User: I have a nanobody designed against a cytochrome c domain-containing protein from Alphaproteobacteria. How does it sit?

Target: MMDKLRSFVVLAAVALGAGAVEAQEFPEGEKIYQKVCRNCHGPKARGVGSFPKLVGFSAEYLADRLKQYRAGETVGPNSALMKPVSVKLSDEEIQDLAGYVANTFP

Starting design: QVQLQESGGGLVQAGGSLRLSCAASGSTFSLTMMGWYRQAPGKQRELVAVINSAFIYYADSVKGRFTISRDNAKNTVYLQMDSLRPEDTAVYYCNALNPDDETKEYWGQGTQVTVSS

Structure prediction before any mutation:
């Protein structure tokens, strides 16, 4: 079942060529990352010193962490900076941002 | 390479004011975030204020009393500290980031602020 489904999805994506361009696109997440998040996490999300990397995290983990920061939780010396970044984000923007980061910086 | 130099610290009575400056020199054109941290004796360093193109942040303990500002032409960040309290006594450190591909975090050597009661 799963192997056939995965194979058909892969083949369909190859067959649709142009449609594969839109798979896992996160346009609002990309906009938010490039405008805001990049300033501290870097253009490749590798972080620096006191500002953590974001590479290698699942979208679910990143979304949950963003919700925690929006609620005002802190987990480290610089994490208070995540509140002004996150407080205005809707749940949809959080999901798109988390998807963008997880997909772009695996 | 970037160097950060703080100035403006000193001894002041409670209720007084000080203005800290942090001048950045070297390859400064890519600095996108600058900020102030402080460390009191026997305590961990804590974030005080941050300025970048997206937002300004203040720690709750300093809101309404401290103002951060930046002069991009001089590559200098300032911390205006009004209504100073003895608990503001600390070494104040300037911090700056270059977020480009070789992202670097830079720190000054610190300037002492002492607020007497």
């Amino acid at each position: 079942m799963m192997d056939k489904l995965r194979s058909f999805v892969v083949l369909a994506a190859v067959a649709l060529g142009a449609g594969a361009v839109e798979a896992q696109e996160f346009p609002e997440g990309e906009k938010i990352y490039q405008k805001v998040c990049r300033n501290c996490h870097g253009p490749k999300a590798r972080g620096v010193g006191s500002f953590p990397k974001l590479v290698g995290f699942s979208a679910e983990y990143l979304a949950d962490r963003l919700k925690q920061y929006r609620a005002g939780e802190t987990v480290g010396p610089n994490s208070a900076l995540m509140k002004p970044v996150s407080v205005k984000l809707s749940d949809e923007e959080i999901q798109d941002l988390a998807g963008y980061v997880a997909n772009t910086f695996p | 390479q970037v160097q950060l130099q703080e100035s403006g610290g000193g001894l002041v009575q409670a209720g007084g004011s000080l203005r800290l400056s942090c001048a950045a020199s070297g390859s400064t054109f890519s600095l996108t975030m600058m900020g102030w941290y402080r460390q009191a004796p026997g305590k961990q360093r804590e974030l005080v204020a941050v300025i970048n193109s997206a937002f300004i942040y203040y720690a709750d303990s300093v809101k309404g009393r401290f103002t951060i500002s930046r002069d991009n032409a001089k590559n200098t960040v300032y911390l205006q500290m009004d209504s100073l309290r003895p608990e503001d006594t600390a070494v104040y450190y300037c911090n700056a980031l270059n977020p480009d591909d070789e992202t670097k975090e830079y720190w000054g050597q610190g300037t002492q602020v002492t607020v007497s009661s």

Expert: Numbering sequentially along each chain, the binder's CDR3 lies along the target's R38 to F51 stretch. There binder L97 packs against C40, V48 and F51, and binder E105 hydrogen-bonds to S50. CDR2's F55 and Y57 cover the target's A80, L81, P84 and V85, while framework Y37 hydrogen-bonds to target N78. All structures and effects here come from a prediction model, with no binding measurements behind them.

User: What does S53P do to the binder?

Expert: It is predicted to be helpful and is carried forward. Serine and proline both just graze target N39, so contacts don't explain the gain. Proline may stiffen CDR2 in a useful shape.

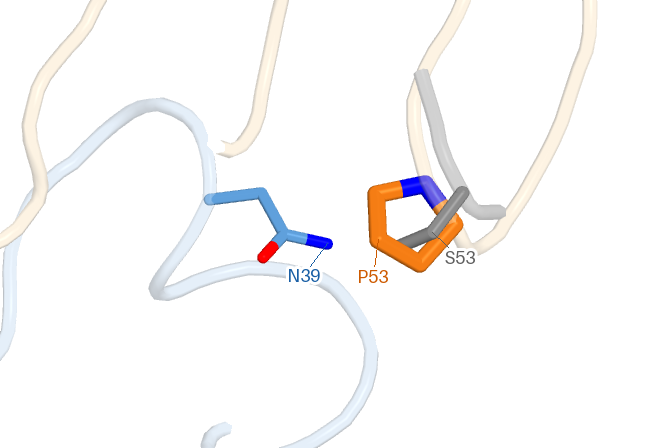
S53P beside target N39, with the old side chain gray, the new one orange and target residues blue. Each close-up shows one of several predicted models, with close polar atoms joined by dashes; a bond that most other predictions lack is treated as absent in the text.

User: And adding M33V+P99F?

Expert: Predicted binding is improved, making this the best design so far. P99 only skimmed the target's R38 and P43, whereas F99 lies against C40, H41, G42, P43 and V48. In CDR1, V33 keeps target C40 and trades F51 for N39. Binder T32 loses a hydrogen bond, and F55 leaves target L81. The ring's broad coverage plausibly compensates, though the substitutions aren't separated.

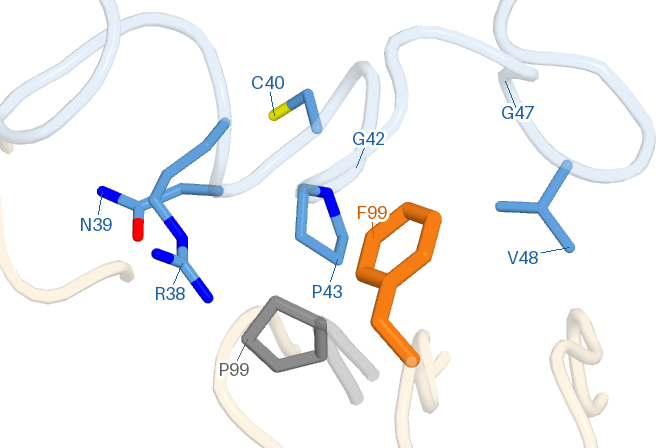
P99F with target R38, N39, C40, G42, P43, G47 and V48.

User: What about L97W+F99N?

Expert: This mutant is expected to be a much weaker binder. Tryptophan touches the target's V48 and F51 as leucine did, but N99 exchanges all the ring's packing for a hydrogen bond to the backbone of target N39, probably a poor trade.

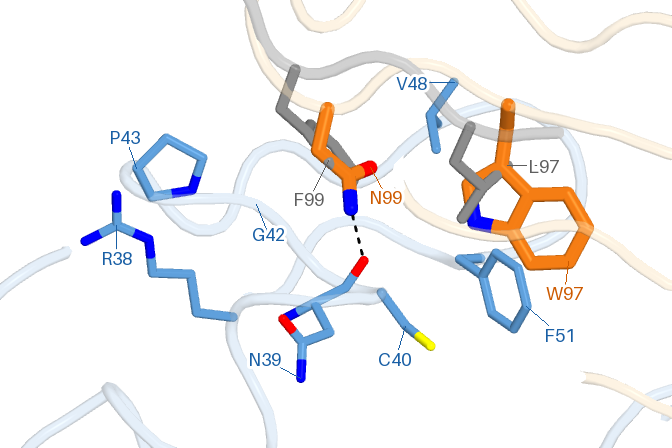
L97W+F99N among target residues including N39, P43, V48 and F51.

User: Suppose both stay hydrophobic, with L97I+F99L?

Expert: Predicted binding is greatly reduced. I97 retains the target's V48 and F51, while L99 reaches only N39. Hydrophobicity alone may not replace a flat ring, although position 97 changed too.

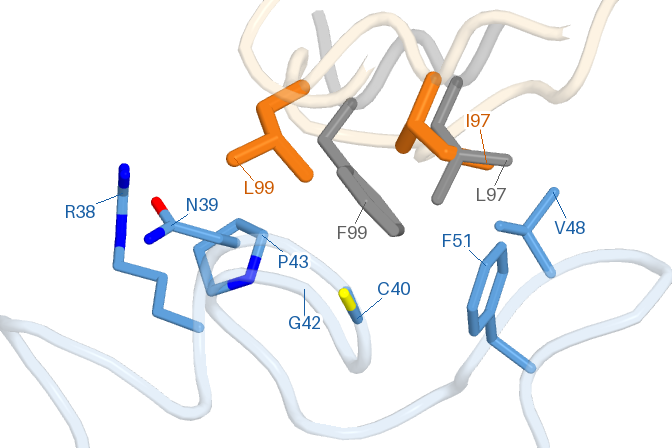
L97I+F99L with target residues including N39, C40, V48 and F51.

User: How does V33I+Y57G fare?

Expert: It is predicted to be very harmful, and no reliable complex emerges. Glycine removes the ring that rested on the target's A80 and L81, and isoleucine adds bulk near N39 and C40. Either could be responsible.

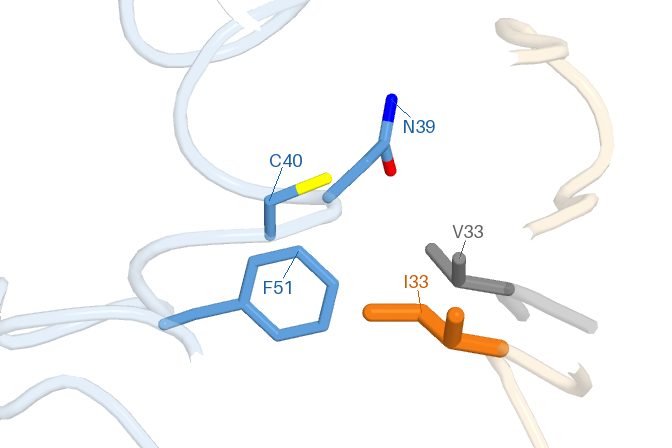
V33I beside target N39, C40 and F51.

User: And T32Q+P53Y?

Expert: Expect a much weaker binder. Position 32 still only brushes target N39, and tyrosine gives up the packing that proline now makes there. Binder V33, A54 and F99 also lose target C40, V36 and H41, respectively, suggesting that the loops shift.

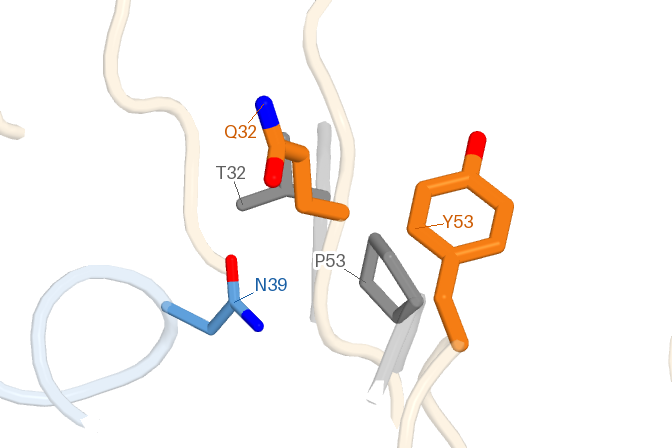
T32Q+P53Y near target N39.

User: What happens with Y57F+L97N?

Expert: Predicted binding is sharply reduced, and the binder's placement becomes uncertain. Asparagine brings a polar amide to the target's hydrophobic V48 and F51, a likely mismatch, but the loss of the tyrosine hydroxyl can't be cleared of blame.

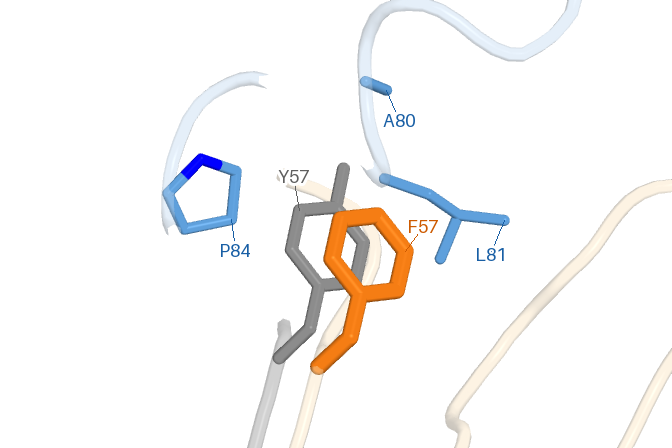
Y57F with target A80, L81 and P84.

User: What of N52T+E105N?

Expert: The pair is predicted to be harmful. Binder position 52 merely loses a glancing touch on target N39. The shorter, neutral N105 settles on target V48, giving up glutamate's hydrogen bonds to S50 and its packing on G49 and F51. Binder Y37 also parts from target N78.

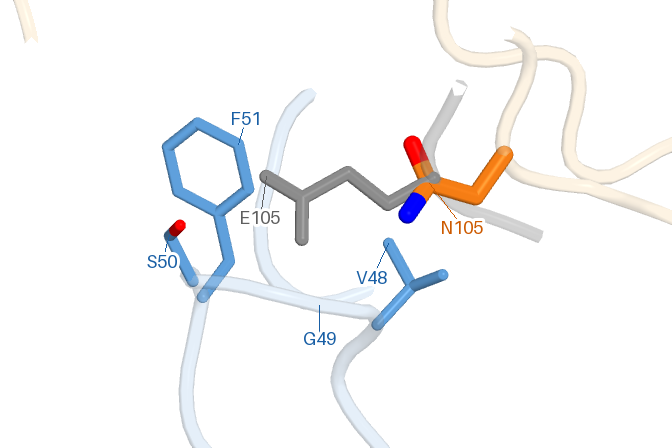
E105N beside target V48, G49, S50 and F51.

User: How about T32D+F55L?

Expert: This is expected to be a far weaker binder, with no dependable docking. Leucine may cover the target's P84 and V85 less well than a ring, or the new charge near N39 may be unwelcome.

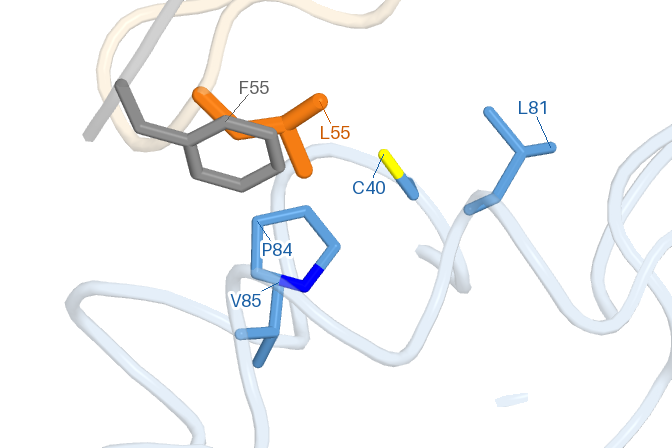
F55L with target C40, L81, P84 and V85.

User: And T32F+Y57A?

Expert: They are predicted to be very harmful, leaving the binding position unresolved. Alanine probably uncovers the target's A80 and L81, while phenylalanine adds bulk where threonine scarcely met N39.

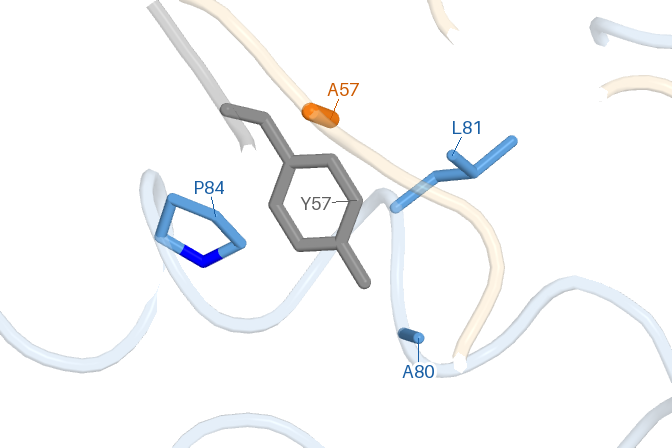
Y57A facing target A80, L81 and P84.

User: What does T32N+L97W give?

Expert: Predicted binding is heavily reduced. There is no trustworthy structure to explain why, though both mutants with W97 fare badly, so it may be too bulky beside the target's V48 and F51.

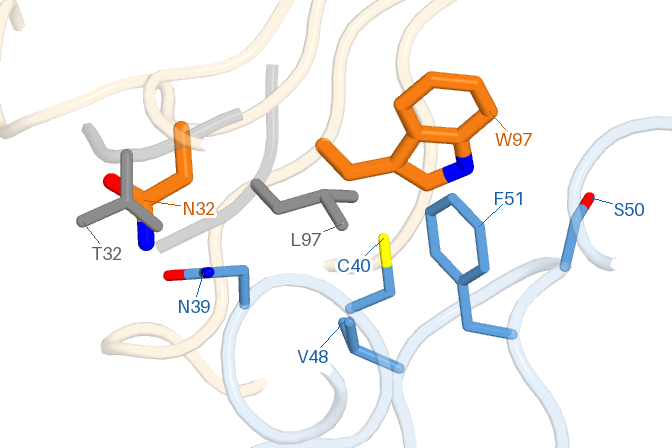
T32N+L97W with target N39, C40, V48, S50 and F51.

User: What about K104R+E105I?

Expert: The mutant is expected to be a much weaker binder. R104 packs on target V48, which lysine hardly reached, but brings its positive charge near target R46. Isoleucine cannot replace glutamate's hydrogen bonds to target S50, and binder Y37 again loses target N78.

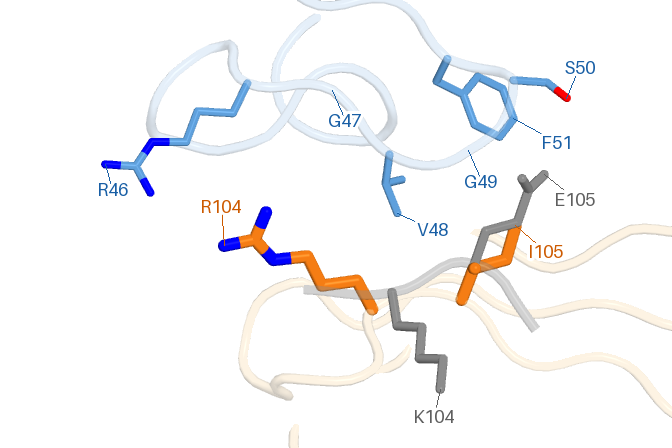
K104R+E105I along the target's R46 to F51 loop.

User: And V33I+E105T?

Expert: Predicted binding is greatly reduced, and the model finds no convincing arrangement. Threonine may be too short to reach target S50 as glutamate does, but V33I is again present and could contribute.

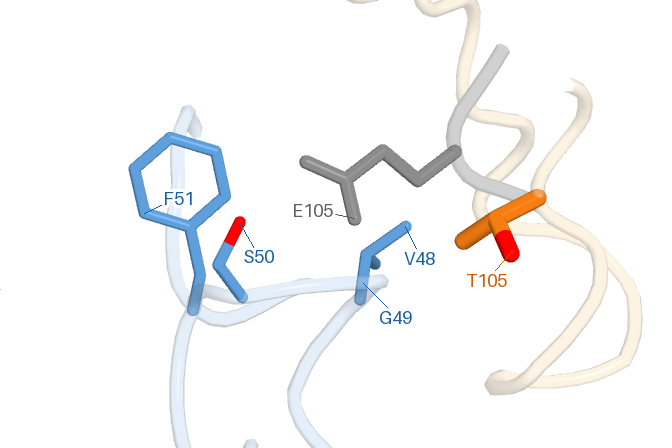
E105T near target V48, G49, S50 and F51.

User: How does N52T+T103P turn out?

Expert: It is expected to be a stronger binder and becomes the best design so far. P103 packs on target V48 just as threonine did, and T52 makes no lasting contact, so the interface offers no clear explanation. Proline may steady CDR3, though neither substitution appears alone. N52T's presence here also suggests that E105N drove the earlier loss.

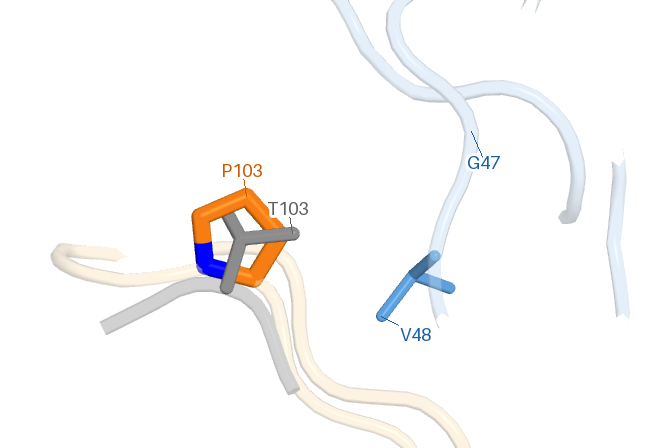
T103P beside target G47 and V48.

User: From there, what does Y57I+N95A do?

Expert: It is predicted to be very harmful. Isoleucine keeps the target's L81 and P84 but misses A80, and alanine loses a faint touch on F51. Binder V33, Y37 and P53 also shed packing, so the whole fit may shift.

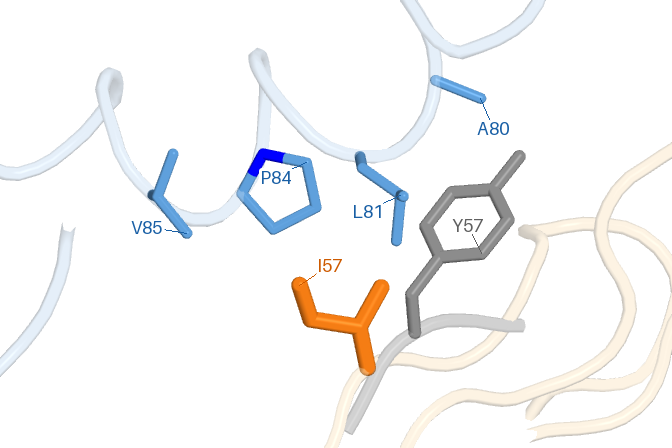
Y57I with target A80, L81, P84 and V85.

User: And F55G+L97F?

Expert: Expect a far weaker binder, one the model cannot place with confidence. Glycine strips away the side chain covering the target's P84 and V85, and phenylalanine may crowd leucine's spot against C40, V48 and F51.

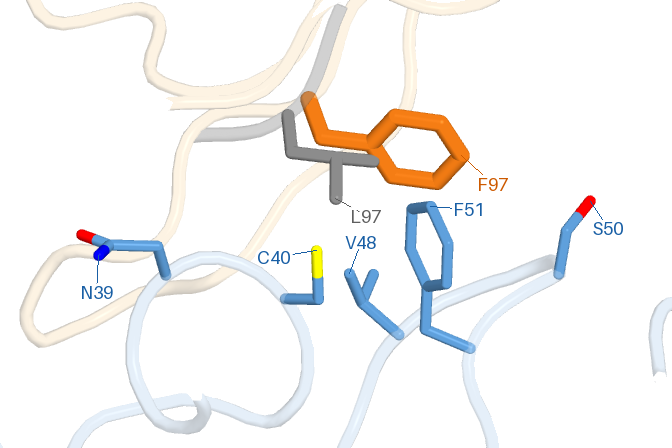
L97F with target N39, C40, V48, S50 and F51.

User: What about N95M+L97M?

Expert: Predicted binding is steeply reduced. M97 keeps leucine's partners, and M95 packs on target F51, which asparagine only grazed. However, binder E105 loses F51 and binder V33 loses target C40. The methionines may displace their neighbours, but contacts hardly account for so large a drop.

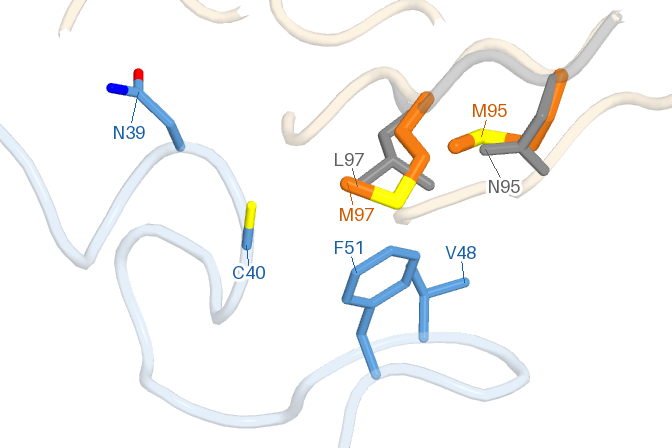
N95M+L97M with target N39, C40, V48 and F51.

User: How does A54F+E105M do?

Expert: The combination is predicted to be very harmful. F54 keeps target V36, adds K35 and makes a backbone hydrogen bond to K88. M105 still packs on target G49 and F51 but lacks the hydrogen bonds to S50, and binder Y37 leaves target N78. Extra packing apparently doesn't make up for those polar links.

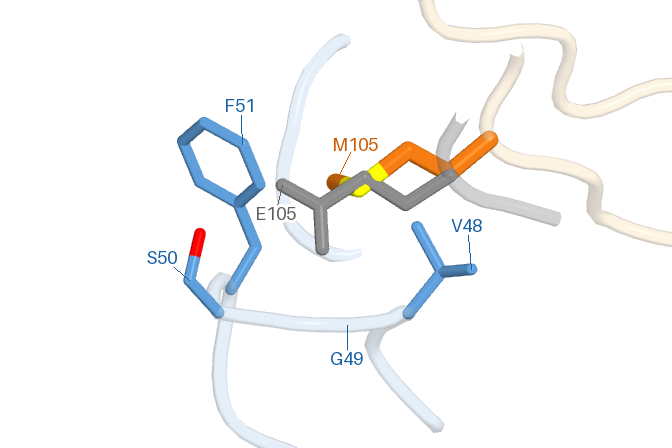
E105M beside target V48, G49, S50 and F51.

User: And V33F+P53K?

Expert: Predicted binding is reduced. F33 keeps target C40 and swaps N39 for F51 and L81, while binder E105 loses its hold on F51. Lysine abandons proline's packing on target N39 and may loosen CDR2.

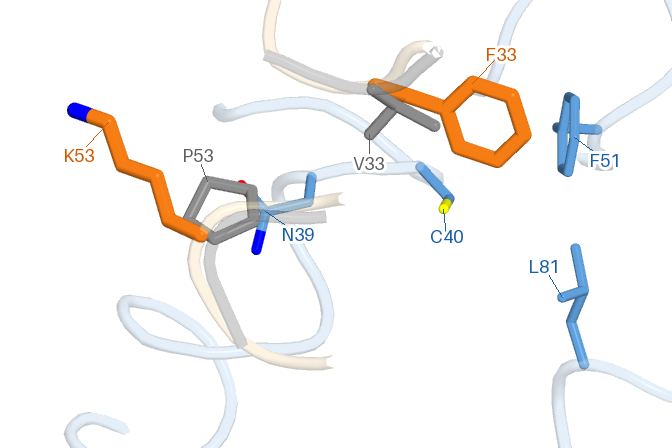
V33F+P53K with target N39, C40, F51 and L81.

User: Which design is best overall?

Expert: The one carrying M33V+N52T+S53P+P99F+T103P. It has a confidently modelled interface and is expected to be a much stronger binder than the start.

Final design: QVQLQESGGGLVQAGGSLRLSCAASGSTFSLTVMGWYRQAPGKQRELVAVITPAFIYYADSVKGRFTISRDNAKNTVYLQMDSLRPEDTAVYYCNALNFDDEPKEYWGQGTQVTVSS

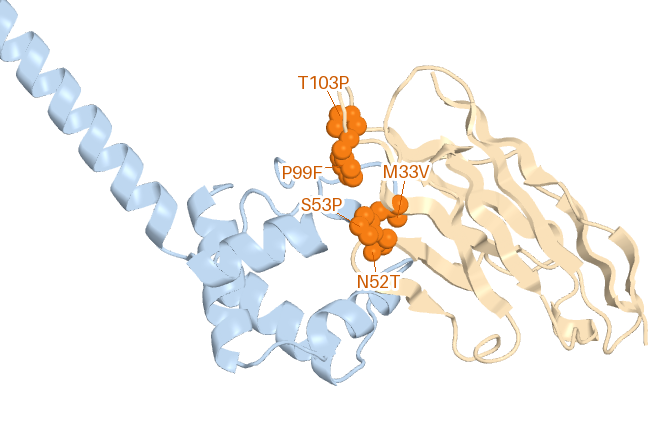
The final complex, with the target pale blue, the binder pale orange and the changed side chains as orange spheres.

User: So what does this target want from a binder?

Expert: The predictions favor covering two largely nonpolar patches. On one, binder F99 spreads a ring over the target's C40 to P43 and V48, L97 fits against C40, V48 and F51, and a compact V33 meets N39 and C40. On the other, aromatic F55 and Y57 cover the target's A80, L81, P84 and V85, supported by binder L47 and V50.

They also favor glutamate at binder 105, hydrogen-bonding to target S50, with binder Y37 holding target N78. Prolines suit binder positions 53 and 103, perhaps by restraining the loops.

Avoid replacing L97, even with similar residues, removing the rings at binder 55, 57 or 99, or giving up E105's hydrogen bonds. Replacing binder T32 or adding positive charge near target R46 also looks risky. Only S53P appears alone, so the other preferences are inferred from paired substitutions.